The binder covered a broad patch of a bacterial HicB family protein. It ran from a set of strands bearing charged and polar side chains, across a loop, to a helical surface with exposed aromatic rings.

The target sequence: MMRYRGYEARVEPDPRAGILHGEVVGIRDVITFQAESADQIEQAFHDSVDYYLGFCRRRGEHPETPGQ

The starting binder, an antibody Fv: VH: QVQLVQSGAEVKKPGASVKVSCKASGYTFTLIYMHWVRQAPGQGLEWMGTINPHFGDANYAQKFQGRVSMTRDTSTSTVYMELSSLRYEDTAVYYCARNFPLQVSSFILFHFGALDYWGQGTLVTVSS VL: QSVLTQPASVSGSPGQSITISCTGTSSDVRISNRLSWYQQHPGKAPKLMIYEVNERSSGVSSRFSGSKSGNTASLTISGLQAEDEADYYCFSSPGRNVYVFGGGTKLTVL

Predicted complex (target, then binder):
């Protein structure tokens, strides 16, 4: 499982779409990401977490902390 | 164009099971959660559960836990909702509806939980 | 146990403005912005009108607007028209395991 800034993701190939599909786990909001390669999927995960934290900040929402 | 097309109306006896299908088209099926919502005659909308079409895992409303099963077939872009041990009060129109996806970037979807496209509905009648 | 309370019915005359309320818990309404509104005409599937409290869905008239204050979200319809006569539902989706519809409001245009 990938980790970034205290968040985790699950990733699996999606052979029908020809991509890797990922989802940030352990939070209430649903954020998915996709990419064509392992390097790209790791960057998409990092960007997803950064987006989530920025989104919460912009809306005055408290981000959920996973694993508690 | 996004479309959700459901299977036809069903008549069932109490104690039986029903399986309703919802075929998706016009978007990448595996990227977007699908929900099931029902509406008894003259009543409001009731959320039943949701399924992740890529991973296949589902979350069910507590009321239906143990009686509902949501599955999918990625090769046909179809989700299924099966409700067992049917009762008279399960008579309702059953809708599939997809989770509204916000494309954040070319790589990221944020899913608000709003339901932007709905199937036409499937009437399930439970009678003796 | 999450409950979203809406008035059973609301009425107005053509050209008037009306407001439909949706009251719930702090977690379902005040804290979360994951709240949406649906219009349903008889015999039809619901249609998404408003998401994220106040964002209009594509193709929805600017006569429809959403807001919230405290534990109450509101749908406001200005310039009422005959075709606005329908059932309206609020829906809270603050997370993967929490999804609840309000009881619905019948809008009559007189």
């Amino acid at each position: 499982m990938m980790r970034y800034r205290g968040y985790e993701a699950r990733v699996e190939p999606d052979p029908r779409a020809g991509i890797l599909h990922g989802e940030v786990v352990g939070i209430r909001d649903v954020i998915t990401f996709q990419a064509e390669s392992a390097d790209q999927i790791e960057q998409a995960f990092h960007d997803s977490v950064d987006y989530y934290l920025g989104f919460c900040r912009r809306r005055g929402e408290h981000p959920e902390t996973p694993g508690q | 164009q996004v479309q959700l097309v459901q299977s036809g109306a069903e008549v069932k006896k109490p104690g039986a099971s029903v399986k309703v299908s919802c075929k998706a088209s016009g978007y990448t099926f595996t990227l977007i959660y699908m929900h099931w919502v029902r509406q008894a005659p003259g009543q409001g909308l009731e959320w039943m559960g949701t399924i992740n079409p890529h991973f296949g895992d589902a979350n069910y409303a507590q009321k239906f836990q143990g009686r509902v099963s949501m599955t999918r077939d990625t090769s046909t872009s179809t989700v299924y909702m099966e409700l067992s041990s049917l009762r008279y009060e399960d008579t309702a129109v059953y809708y599939c509806a997809r989770n509204f996806p916000l494309q954040v970037s070319s790589f990221i979807l944020f899913h608000f939980g709003a339901l932007d496209y709905w199937g036409q509905g499937t009437l399930v009648t439970v009678s003796s | 146990q999450s409950v979203l309370t809406q008035p059973a019915s609301v009425s107005g005359s053509p050209g008037q403005s009306i407001t439909i309320s949706c009251t719930g818990t702090s977690s379902d309404v005040r804290i979360s912005n994951r709240l949406s509104w649906y219009q349903q005409h008889p015999g039809k599937a619901p249609k998404l009108m408003i998401y994220e409290v106040n964002e209009r869905s594509s193709g929805v008239s600017s006569r429809f607007s959403g807001s919230k204050s405290g534990n109450t979200a509101s749908l406001t319809i200005s310039g009422l028209q005959a075709e606005d006569e329908a059932d309206y539902y609020c829906f809270s989706s603050p997370g993967r395991n929490v999804y609840v519809f309000g009881g619905g409001t019948k809008l009559t245009v007189l």

All the structures and binding outcomes here came from computation, and none was measured. Numbering is sequential along each chain. Antibody residues are marked heavy or light, and the others belong to the target. Each candidate was built on the current lead, initially the starting antibody, and compared with it.

The first candidate combined N to I at position 52 of the heavy chain with E to Q at position 52 of the light chain. It was expected to be a weaker binder. Heavy N52, in CDR-H2, had hydrogen-bonded to E23, which an isoleucine side chain cannot do. Light Q52, in CDR-L2, kept only a backbone hydrogen bond to R59 in place of a salt bridge. Either loss could have been responsible.

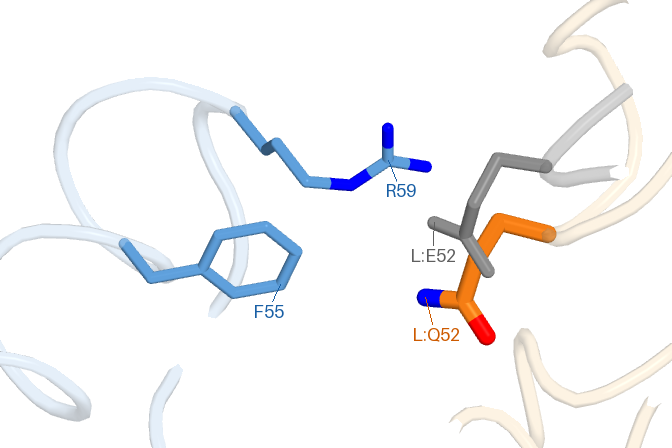
Light E to Q at position 52 near target F55 and R59, with the old side chain gray, the new one orange and target residues blue. In every panel, a dashed line is a polar contact in that particular model; the description keeps to bonds found in a majority of the models.

V to Q at position 104, in heavy CDR-H3, was predicted to impair binding. Both side chains rested against Y51, and neighboring heavy L102 even gained contacts, so the contacts did not explain the result. A polar amide may simply have suited this aromatic surface less well.

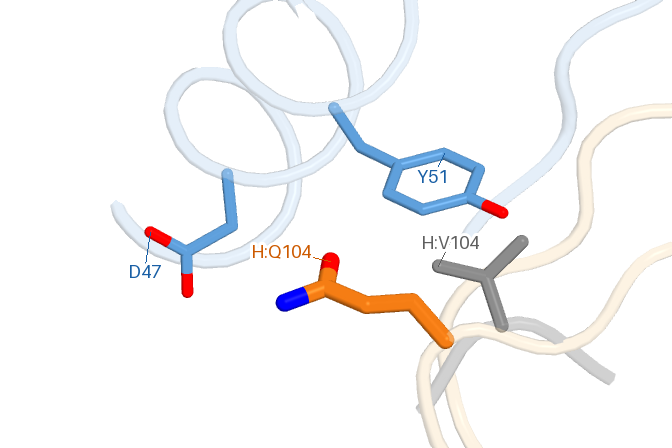
Heavy V to Q at position 104, with target D47 and Y51.

Farther along that loop, F to L at position 110 came out behind in the prediction. Heavy F110 had lain against D29, I31, Y51 and target F55. Leucine kept the hydrophobic partners but lost D29, suggesting that the larger ring filled the space better.

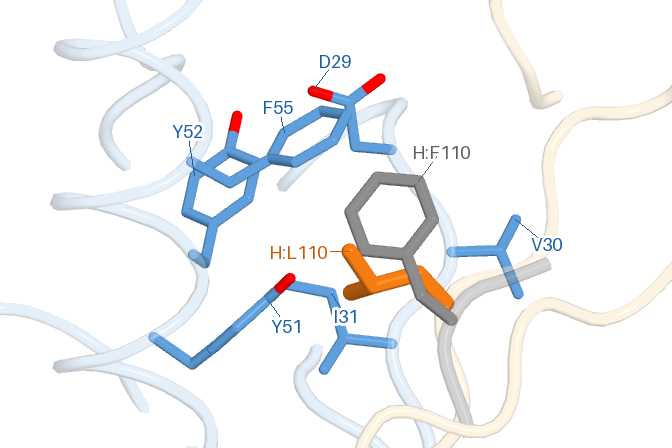
Heavy F to L at position 110, with target D29, I31, Y51 and F55 among the residues drawn.

Pairing I to V at position 108 of the heavy chain with R to Y at position 34 of the light chain was predicted to destabilize the complex. Heavy V108 still touched D47 and S48. In CDR-L1, light R34 had formed salt bridges with D29 and E61, whereas tyrosine hydrogen-bonded to D29 and leaned on target F55.

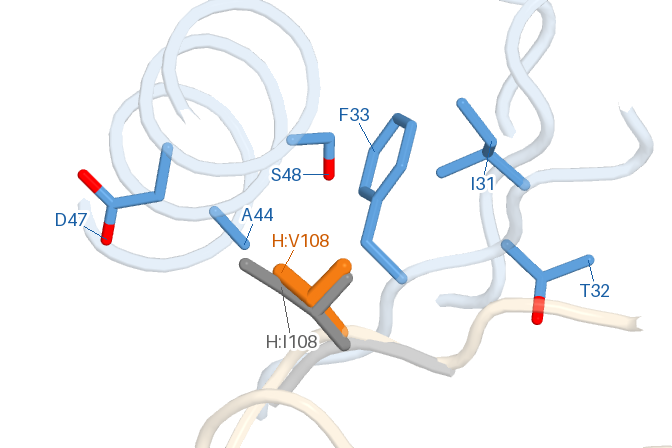
Heavy I to V at position 108, with nearby target residues including A44, D47 and S48.

On its own, R to Y at position 34 of the light chain was also expected to give a weaker binder. Tyrosine made the same contacts as before and removed a positive charge close to R59. The salt bridges to D29 and E61 were apparently worth more than that relief.

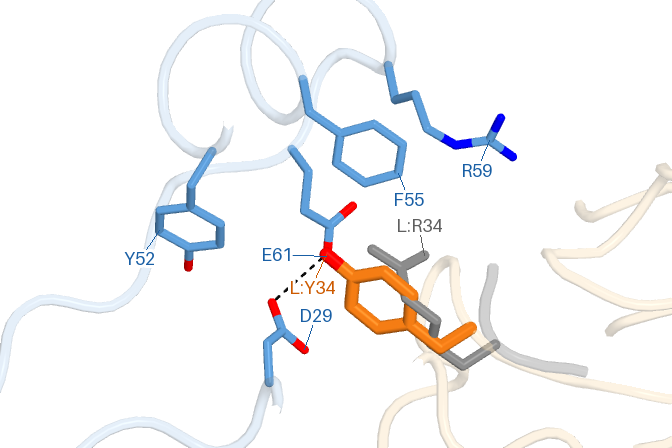
Light R to Y at position 34, with target D29, Y52, F55, R59 and E61.

In heavy CDR-H2, H to F at position 54 was predicted to improve binding. Histidine had sat against D14 and H21, and phenylalanine extended the contact to E12. A broad, nonpolar ring probably covered this stretch of strand surface more fully. This candidate became the current lead.

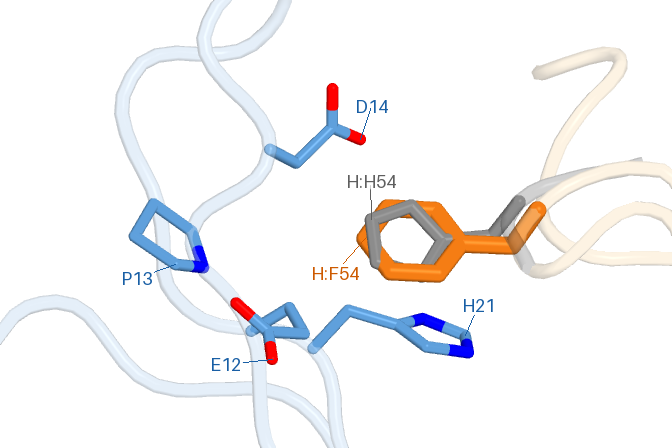
Heavy H to F at position 54, with target E12, P13, D14 and H21.

S to N at position 93, in light CDR-L3, came out ahead in the prediction. Serine had made no lasting contact with the target, while asparagine lay against R28. Its extra length plausibly brought the target loop within reach, and the mutation was carried forward.

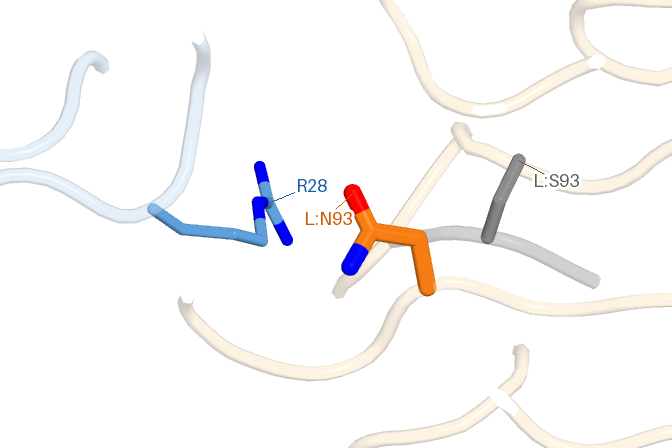
Light S to N at position 93, with target R28.

Back in heavy CDR-H2, F to L at position 55 was predicted to destabilize the complex. The ring had spanned R10, E12 and H21, but leucine only grazed E12. Charged side chains have hydrocarbon stems that a flat ring can rest on, and leucine seemed too small to do the same.

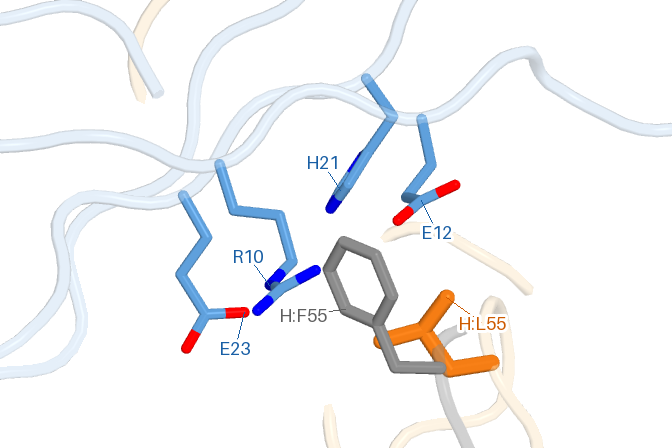
Heavy F to L at position 55, with target R10, E12, H21 and E23.

L to M at position 109, in heavy CDR-H3, left predicted binding essentially unchanged. Both residues hydrogen-bonded to T32 backbone to backbone, an interaction that needs no particular side chain. The current lead kept leucine.

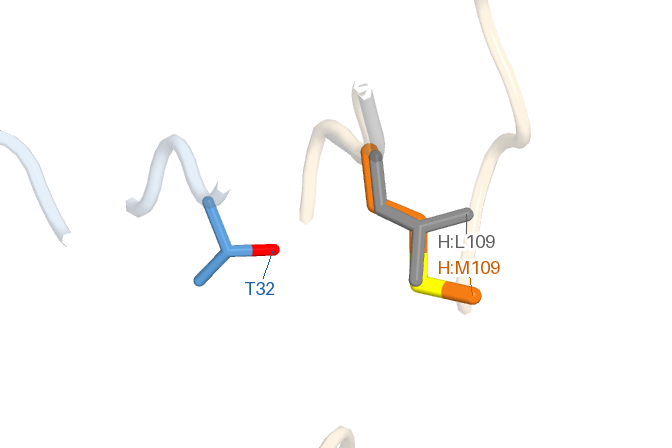
Heavy L to M at position 109, with target T32.

With F to V at position 54 of the heavy chain, the candidate was expected to be a weaker binder. Valine touched E12 and H21 but no longer D14, and neighboring heavy F55 lost H21. The small, branched side chain probably left part of the surface uncovered.

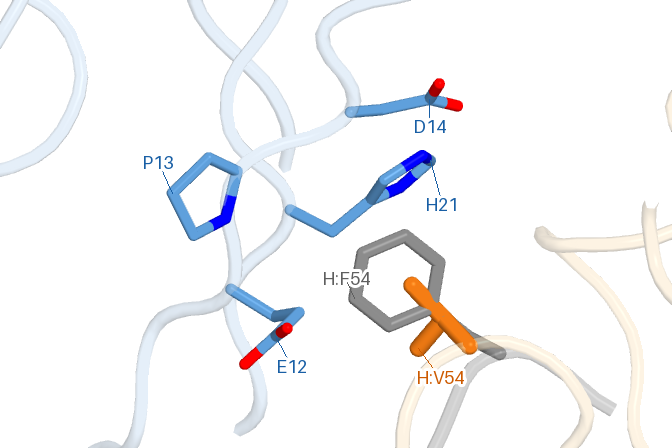
Heavy F to V at position 54, with target E12, P13, D14 and H21.

Two heavy-chain mutations together, F to Y at position 55 and F to E at position 112, came out far behind in the prediction. Heavy Y55 held on to R10 and E12 but lost H21. In CDR-H3, heavy F112 had pressed against D29 and target F55, whereas glutamate found no stable partner. Placing an acid near D29 may have been costly, although neither mutation was tested alone.

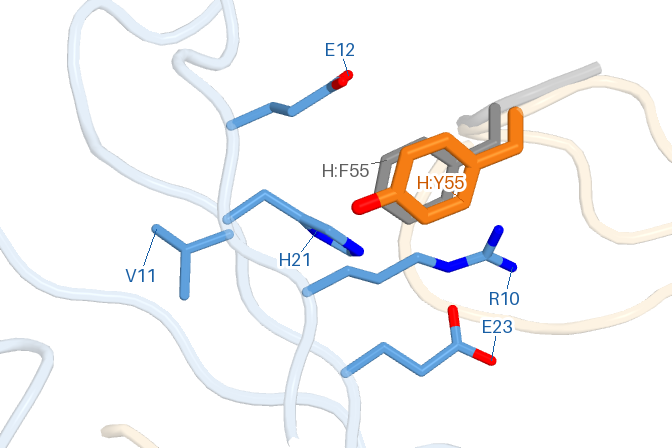
Heavy F to Y at position 55, with target R10, V11, E12, H21 and E23.

F to I at position 54 of the heavy chain was predicted to impair binding. Isoleucine touched E12, D14 and H21, just as phenylalanine had, yet heavy F55 again lost H21. Together with the valine result, this suggested that shape mattered as well as hydrophobicity, perhaps because the ring helped position its neighbor.

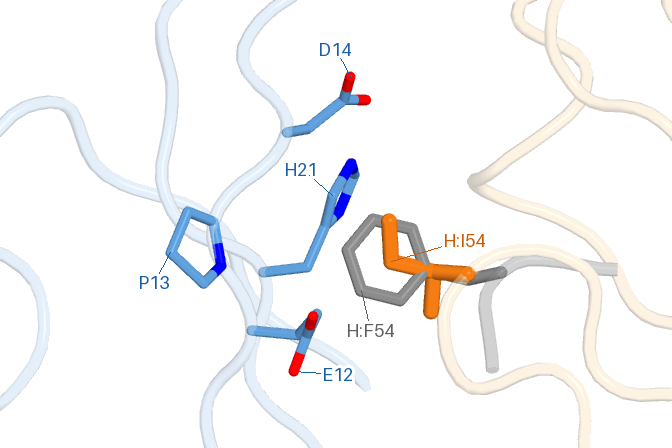
Heavy F to I at position 54, with target E12, P13, D14 and H21.

In heavy CDR-H1, T to N at position 30 made no real difference to the prediction. Threonine only brushed D14 in the current lead, and asparagine did likewise, as might be expected at the rim of an interface. Threonine stayed.

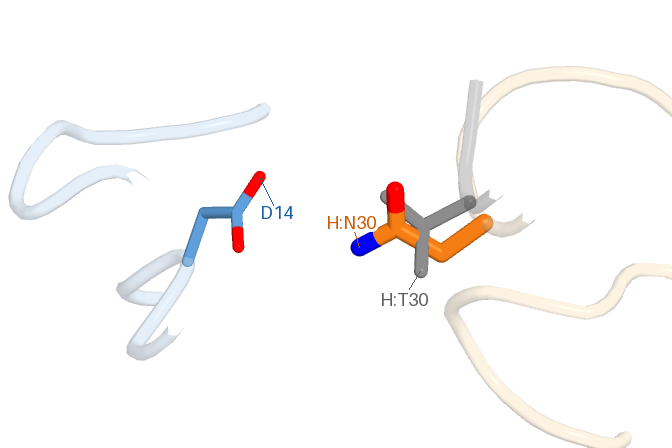
Heavy T to N at position 30, with target D14.

Combining F to Y at position 107 with H to P at position 111, both in heavy CDR-H3, was expected to give a much weaker binder. Heavy Y107 preserved the packing and backbone hydrogen bond with Q34. Heavy P111 still touched V30, but lost histidine's backbone hydrogen bond to it and all contact with T32. Proline has no backbone NH to donate, making it the likelier cause, though the pair was not separated.

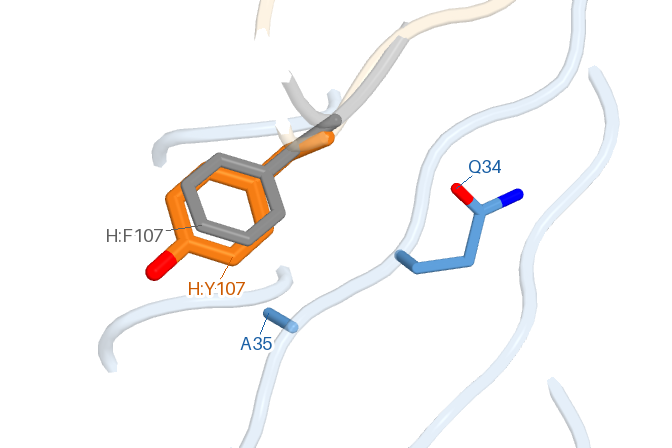
Heavy F to Y at position 107, with target Q34 and A35.

I to V at position 108 of the heavy chain, joined by N to Y at position 33 of the light chain, was predicted to stabilize the complex. Heavy V108 kept S48 but gave up D47 and Y51, while adjacent heavy F107 gained A35 and A44. In CDR-L1, light Y33 traded a hydrogen bond with E61 for packing against R59, a natural partner for an aromatic ring. Neither mutation could be credited individually, and both were kept.

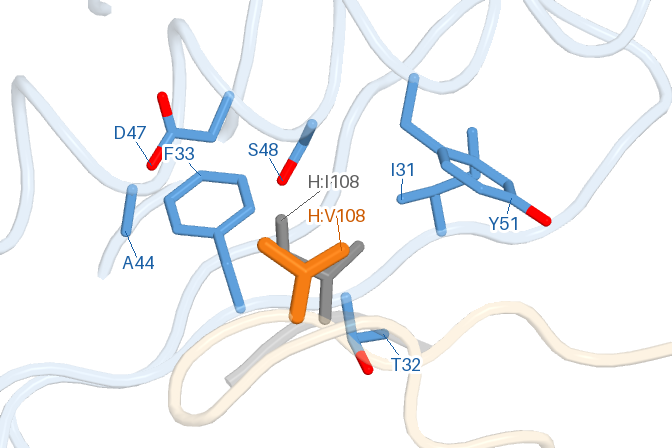
Heavy I to V at position 108, with surrounding target residues including A44, D47, S48 and Y51.

That candidate was the best overall, carrying heavy F54 and V108 and light Y33 and N93. It was expected to be a far stronger binder than the starting antibody, and its interface was modelled with confidence.

Its sequence: VH: QVQLVQSGAEVKKPGASVKVSCKASGYTFTLIYMHWVRQAPGQGLEWMGTINPFFGDANYAQKFQGRVSMTRDTSTSTVYMELSSLRYEDTAVYYCARNFPLQVSSFVLFHFGALDYWGQGTLVTVSS VL: QSVLTQPASVSGSPGQSITISCTGTSSDVRISYRLSWYQQHPGKAPKLMIYEVNERSSGVSSRFSGSKSGNTASLTISGLQAEDEADYYCFSNPGRNVYVFGGGTKLTVL

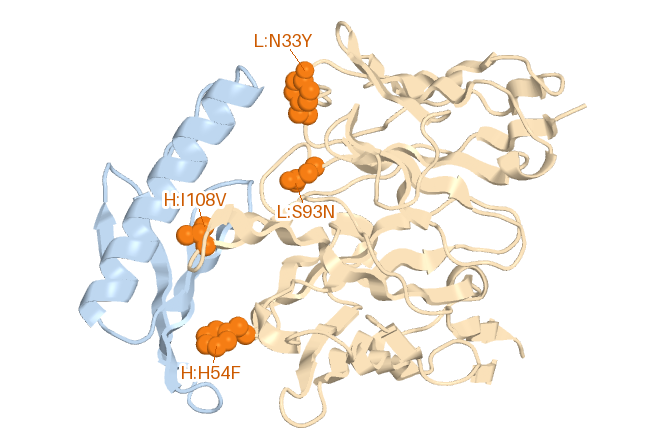
The whole final complex, with the target pale blue, the binder pale orange and side chains that differ from the start as orange spheres.

For this target, the predictions favored a CDR-H3 that paired with the strand from V30 to Q34 through the backbones of heavy 107, 109 and 111. Around that pairing, they preferred phenylalanine at heavy 110 and nonpolar valine at heavy 104 against the helical surface. Over R10, E12, D14 and H21, they favored phenylalanine rings at heavy 54 and 55. Heavy 30 and 109 each tolerated a similar side chain.

Polar partners completed the modelled interface: arginine at light 34 for D29 and E61, asparagine at light 93 for R28, and the retained heavy N52 for E23 and light E52 for R59. Heavy V108 and light Y33 were supported only as a pair. The predictions argued against replacing the key rings with smaller aliphatic side chains or giving up salt bridges. Less certainly, since each came with another mutation, they also argued against proline at heavy 111 and an acid at heavy 112.